# Minibinder mutations against the FAD-binding domain of ferredoxin–NADP reductase B

The binder covered a surface built mostly of β-strands, bordered by loops and a short helical stretch, where small hydrophobic patches lay among exposed backbone groups. This surface belongs to the FR-type FAD-binding domain of ferredoxin–NADP reductase B from Sorangium cellulosum.

Target sequence: AEPFEARLVAVRPLSPFVRELSFERADGKAFLFEAGQWVNLVLPLPGGEVKRAYSIASAPDGSPRFDLAVTRVEGGAGSEYLHRLEPGATLRAVGPHGLFTRD

Starting binder sequence: SALEKQLKVFEKNLKLLRKMAKNPEDWKEDEDLKQDFWRGFQFALAFGLKNPEYESEDDEELFKKAEELAKEIGF

A model of the two together, with the target as the first chain:
């Protein structure tokens, strides 16, 4: 899977501790995936970069968009970082990964 | 349909989560398996929140258990 830049475009709370983060490919190209596939986000945490896996929570629609769901876990540096992100921020992502792939 | 495909993924993730929650010592020290746990948990929890008619009482109990395990792992 090739890395790409993902821009956060919207945040929707699903519950007090779970947020849906809507990303898009920053280059505007379609993000092609199948149900059940997932991505790694590369998180720039204080102790260094870490990769975290997130199943894609949206249905494919041929656009650059995909949604991920993140539960804020007390003391979880990755989940707390993602809950602090604001629309406009970019992260490096790698994917899609999984059993079903597209061209 | 897109919902039918996501429902199948939800059911598959629930099955995996139940197995993993029953046997945490089989995966808690394996970085790849921990990521599998985390991504499956996040998907299933989110799907249930968005589609509560597909979530059972057993699923709610599973999610509480999965949350406790996630705290121990530190995501």
């Amino acid at each position: 899977a090739e890395p790409f830049e993902a821009r956060l475009v919207a945040v929707r709370p699903l519950s007090p501790f779970v947020r849906e983060l809507s990303f898009e490919r920053a280059d505007g190209k379609a993000f092609l995936f199948e149900a059940g596939q997932w991505v790694n986000l590369v998180l720039p945490l204080p102790g260094g970069e870490v990769k975290r896996a997130y199943s894609i929570a949206s249905a494919p629609d041929g656009s650059p968009r995909f949604d991920l769901a993140v539960t804020r876990v007390e003391g979880g540096a990755g989940s707390e970082y993602l809950h602090r992100l604001e629309p406009g921020a970019t992260l490096r992502a790698v994917g899609p990964h999984g059993l079903f792939t597209r061209d | 349909s897109a919902l039918e495909k996501q429902l199948k993924v939800f059911e598959k993730n629930l099955k995996l989560l139940r197995k993993m929650a029953k046997n945490p010592e089989d995966w808690k020290e394996d970085e790849d398996l921990k990521q599998d746990f985390w991504r499956g948990f996040q998907f299933a929890l989110a799907f249930g929140l968005k589609n509560p008619e597909y979530e059972s009482e057993d699923d709610e109990e599973l999610f509480k258990k999965a949350e406790e395990l996630a705290k121990e792992i530190g995501f």

The 75-residue binder had three helices. Helix 2 lay across the strands, helix 1 reached the loops around target G36 and A57, and helix 3 and the C-terminus met target V73 and S79. All structures and changes in binding described here were computed, and none was measured. Each step was made on the running best and compared with it.

## Step 1: F43D/L49V

In helix 2, binder F43 rested on target S55, I56 and A57, and binder L49 on target L14, S15 and V18. When F43D/L49V was tried, modelled binding dropped sharply.

The variant could not be placed reliably on the target. Aspartate probably put a charge where a ring had been buried, and valine may have fallen short of its patch, but their effects were not separated. The starting design remained the running best.

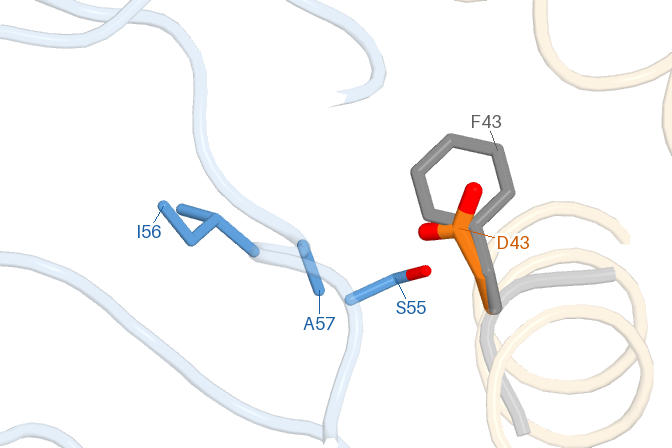
F43D beside target S55, I56 and A57, with the old side chain gray, the new one orange and target residues blue. Each close-up shows one of several predicted models, with close polar atoms joined by dashes; the description keeps to bonds found in a majority of the models.

## Step 2: I73L

Binder I73, in helix 3, had no lasting contact with the target. If tested, I73L was expected to come out ahead of the running best.

Leucine made no lasting contact either, so the interface did not explain the gain. Its greater tendency to form helices may have steadied the fold. I73L was carried forward.

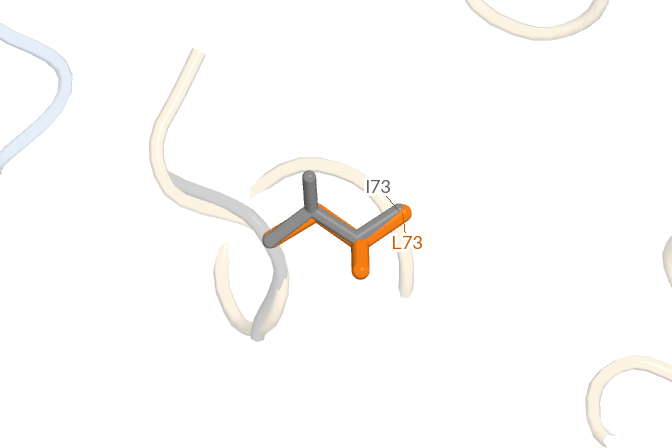
I73L, with no target residue near enough to be shown.

## Step 3: L45Y

Binder L45, in helix 2, leaned on target V18. With L45Y present, the binder's hold was predicted to stay about the same.

Tyrosine kept that contact and also reached target T71. The position apparently had room for a ring but gained little from it, and leucine was retained.

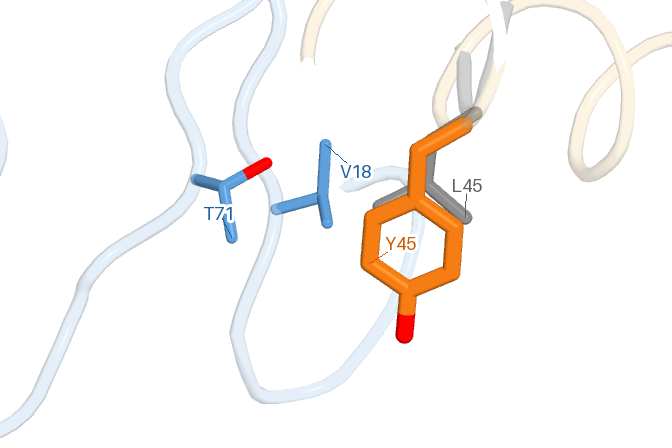
L45Y with target V18 and T71.

## Step 4: F75D

The binder's last residue, F75, lay against target R52 and hydrogen-bonded through its backbone to target S79. F75D was tried, and computed binding fell steeply.

Aspartate left target R52, touched G76 and hydrogen-bonded to A77 and S79. Meanwhile binder Q35 lost its bond to the target A53 backbone, and binder W38 lost its packing against target Y54 and S79. The new polar contacts seemed a poor exchange for a ring that helped seat this end of the binder. The mutation was discarded.

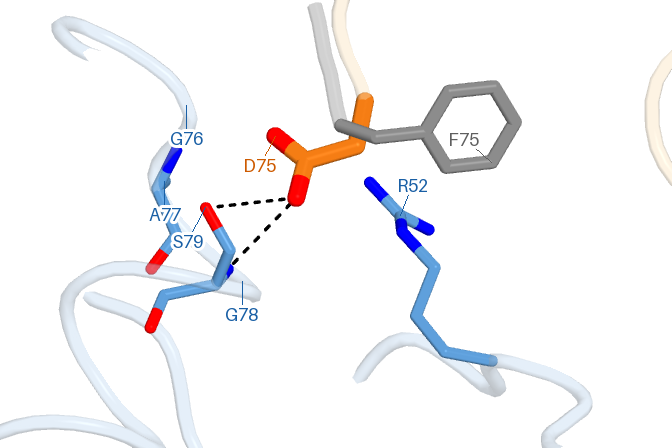
F75D among target R52, G76, A77, G78 and S79.

## Step 5: A70W

Binder A70, in helix 3, only grazed target V73. In a test, A70W was expected to finish far behind the running best.

No dependable bound arrangement emerged. Tryptophan was probably too large for the gap between helix 3 and the target, and alanine stayed.

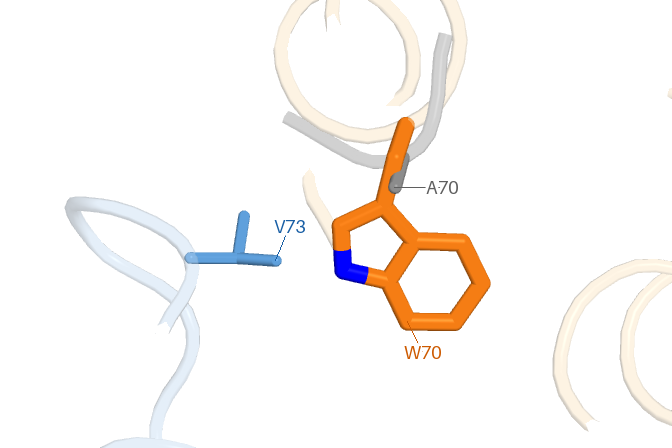
A70W overlaid on the earlier design's pose, beside target V73.

## Step 6: K8M/K12R

In helix 1, binder K8 had no regular target partner, and binder K12 just brushed target D103. With K8M/K12R in place, the modelled grip was essentially unchanged.

Methionine found no partner, while arginine settled against target F100 and binder L45 picked up target T71. These added contacts apparently counted for little, and neither mutation was kept.

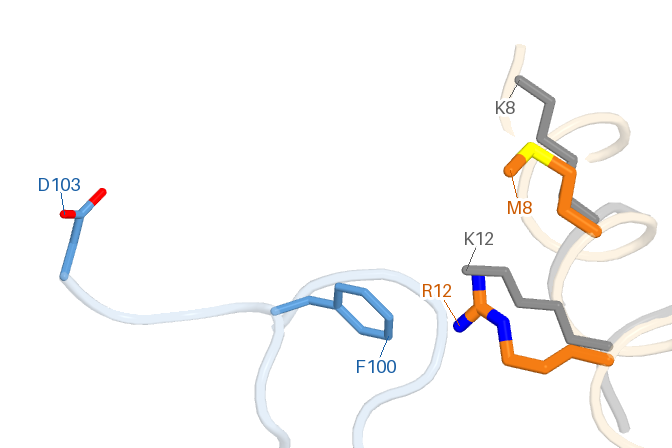
K8M/K12R with target F100 and D103.

## Step 7: R39E/F75S

Binder R39 stretched from helix 2 across target W38, A53, Y54 and S55, with a backbone hydrogen bond to S55. Binder F75 met target R52 and S79. When R39E/F75S was tried, predicted binding dropped heavily.

The binder's placement became uncertain. Reversing a central charge and removing the terminal ring could each have done harm, so neither could be blamed alone. Both were discarded.

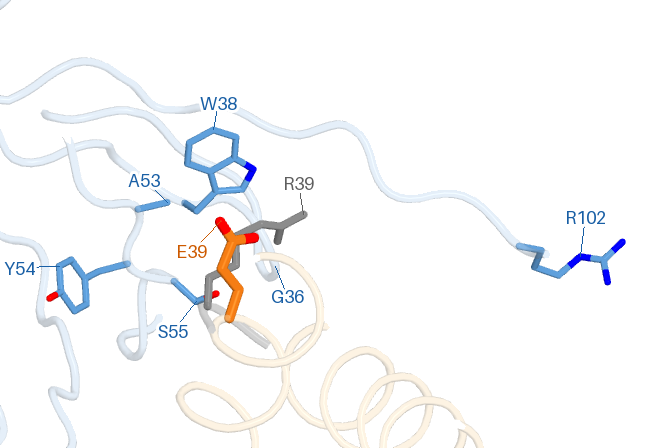
R39E with target G36, W38, A53, Y54, S55 and R102.

## Step 8: W38Y

Binder W38, in helix 2, nestled among target Y54, V73 and S79. W38Y was predicted to trail the running best by a wide margin.

Tyrosine still touched target Y54 and added a hydrogen bond to the T71 backbone, but no longer packed against V73 or S79. A single ring probably could not fill the space that the indole had occupied. Tryptophan stayed.

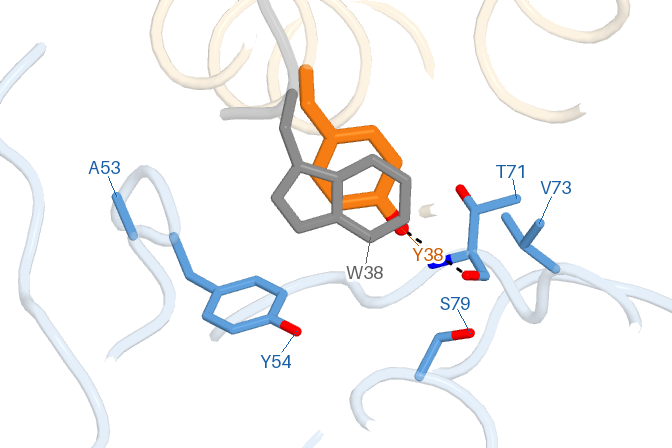
W38Y among target A53, Y54, T71, V73 and S79.

## Step 9: G40A

Binder G40, within helix 2, made only glancing contact with target S55. Provided G40A was present, the binder's hold was predicted to tighten.

Alanine touched target S55 just as lightly, although binder A70 now packed against target V73. Replacing a flexible glycine likely stiffened the main binding helix. G40A joined I73L in the running best.

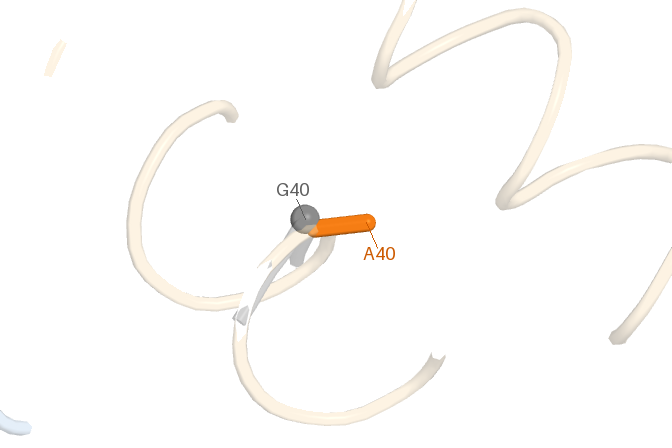
G40A, with no target residue within drawing range.

## Step 10: R39F

Binder R39 still spanned target W38 and the strand from A53 to S55. R39F was tried, and modelled binding declined greatly.

Phenylalanine kept the backbone bond to target S55 but packed against only W38 and A53. Binder Q35 lost its contacts with target R52 and A53, binder W38 shifted its hydrogen bond from target Y54 to the A53 backbone, and binder F43 gained target G36. The rigid ring seemed unable to follow the strand as the long, flexible arginine had, and it was not kept.

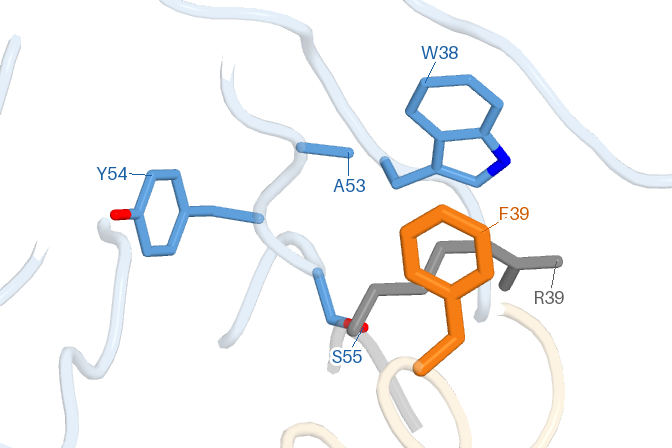
R39F against target W38, A53, Y54 and S55.

## Step 11: W38L/A70Y

Binder W38 hydrogen-bonded to target Y54 and lay against Y54, V73 and S79, while binder A70 also touched target V73. If tested, W38L/A70Y was expected to land far behind the running best.

Leucine merely skimmed target A53. Tyrosine packed against target T71 and V73 and bonded to the T71 backbone, but binder Q42 lost its own bond to that backbone and binder F75 lost one to target S79. Bulk on helix 3 apparently could not replace the indole and may have crowded its neighbours. Neither mutation was retained.

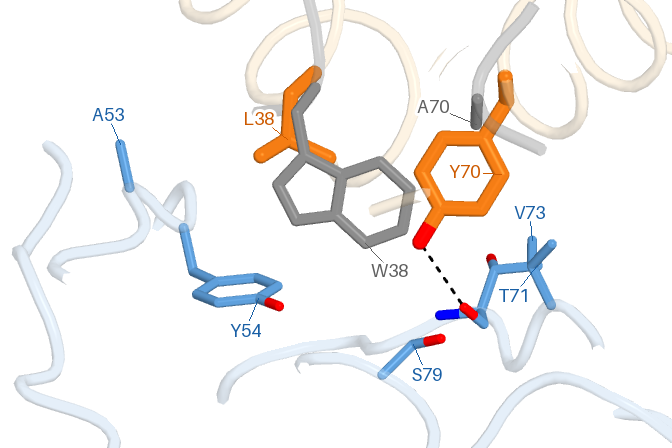
W38L/A70Y with target A53, Y54, T71, V73 and S79.

## Step 12: W38M

This mutation replaced binder W38 alone, at its seat among target Y54, V73 and S79. With W38M present, the hold was predicted to loosen drastically.

Methionine scarcely reached target V73. Binder Q35 and R39 lost packing against target R52 and S55, respectively, and binder Q42 gained target A69 but lost a hydrogen bond to target T71. Together with the tyrosine and leucine variants, this suggested that the site needed the broad, flat indole. Tryptophan again stayed.

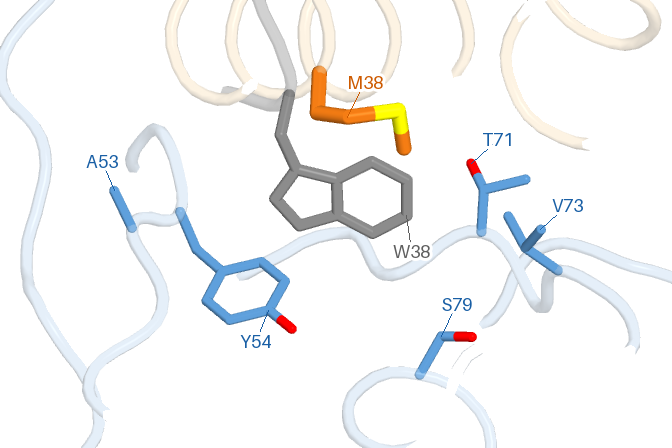
W38M among target A53, Y54, T71, V73 and S79.

## Step 13: K50S

Binder K50, in helix 2, formed a salt bridge with target E20, lay on L14 and hydrogen-bonded to the A57 backbone, close to the like charge of target R12. When K50S was tried, computed binding fell sharply.

Serine made only faint contact with target R12 and L14. The lost salt bridge, packing and hydrogen bond probably outweighed any relief from repulsion, and lysine was retained.

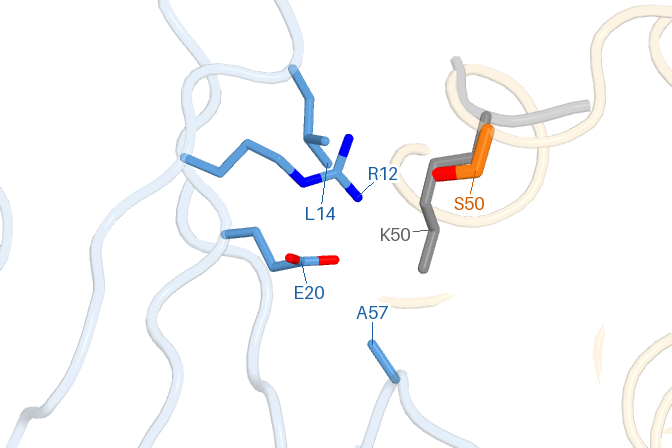
K50S with target R12, L14, E20 and A57.

## Step 14: A2E

Binder A2, at the start of helix 1, lightly touched target A59. A2E was expected to test about level with the running best.

Glutamate packed against target A59, but binder Q6 lost its bond to the target A57 backbone and binder A70 its packing against target V73. The gain and losses may have cancelled. A2E was not carried forward.

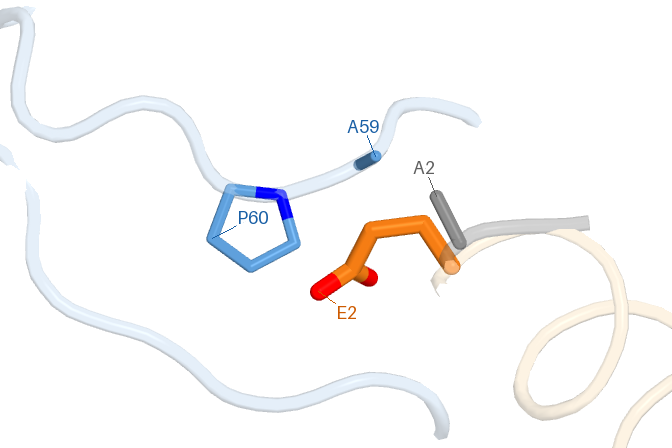
A2E beside target A59 and P60.

## Step 15: Q42N/E55M

Binder Q42, in helix 2, lay against target Y54, V70 and T71 and hydrogen-bonded to both the backbone and side chain of T71. Binder E55, in a loop, had no consistent target contact. With Q42N/E55M present, the hold was predicted to tighten greatly.

Asparagine preserved those hydrogen bonds and packed against target Y54 and A69. Binder W38 and F41 both gained target T71, although binder K50 lost its bond to the target A57 backbone. The shorter amide may have drawn helix 2 closer to the strand. Methionine stayed off the interface but could have acted through the fold, so neither mutation could be credited alone. Both were carried forward.

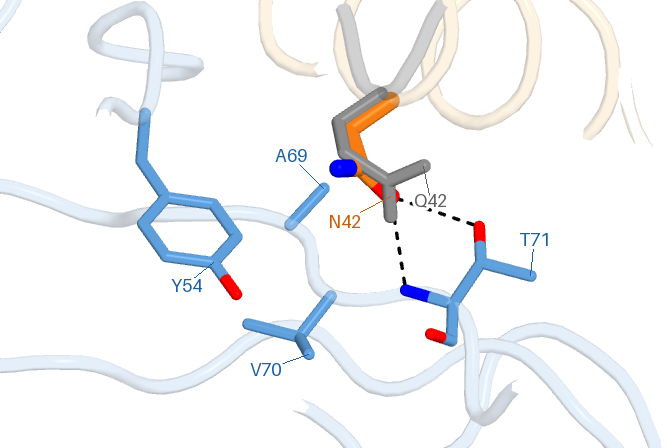
Q42N with target Y54, A69, V70 and T71.

## Step 16: R39P/F41Y

In helix 2, binder R39 covered target W38, A53, Y54 and S55, and binder F41 rested on target T71. R39P/F41Y was tried, and predicted binding dropped steeply.

Tyrosine kept the contact with target T71. Proline retained the strand contacts but missed target W38, while binder Q35 lost target R52 and A53 and binder F75 lost a hydrogen bond to target S79. Proline, being short and prone to distort helices, was the likelier cause, though it was not tried alone. Both mutations were discarded.

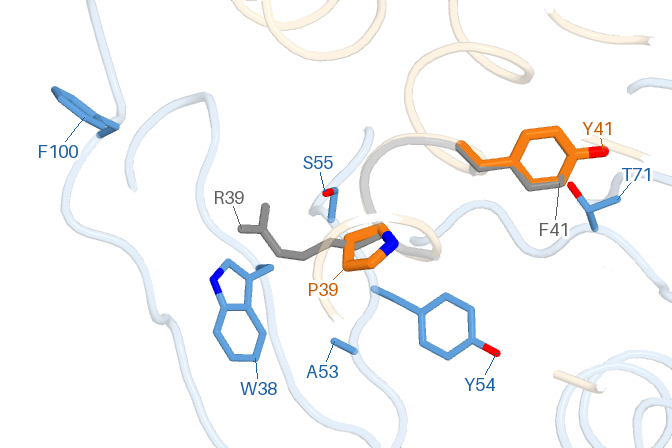
R39P/F41Y with target W38, A53, Y54, S55, T71 and F100.

## Final design: G40A/Q42N/E55M/I73L

The best design overall was predicted to bind far better than the starting one, and its interface was modelled with confidence.

Final binder sequence: SALEKQLKVFEKNLKLLRKMAKNPEDWKEDEDLKQDFWRAFNFALAFGLKNPEYMSEDDEELFKKAEELAKELGF

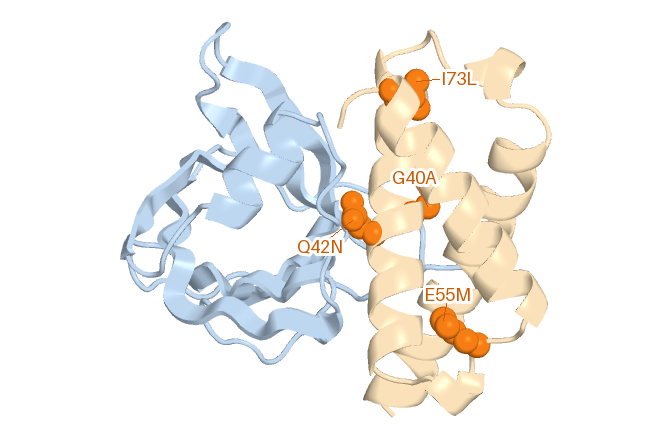
The whole final complex, with the target pale blue, the binder pale orange and the side chains that differ from the start as orange spheres.

## What this target wants from a binder

The predictions favored an interface carried by helix 2. Binder position 38 needed tryptophan against target Y54, V73 and S79, position 39 a long arginine along target A53 to S55, and position 50 a lysine reaching target E20. At binder position 42, an amide hydrogen-bonded to target T71, with asparagine favored when paired with E55M. At the binder's C-terminus, phenylalanine against target R52 was strongly preferred to aspartate. Binder F43 and L49 appeared to suit their patches as large hydrophobic residues, although they were only changed together.

The predictions also favored helix-forming residues with little or no target contact, namely alanine at binder position 40 and leucine at 73. They argued against bulky aromatics at position 70, smaller side chains at 38 or 50, and replacing the arginine at 39. Extra contacts from binder positions 2, 12 and 45 brought no clear predicted benefit.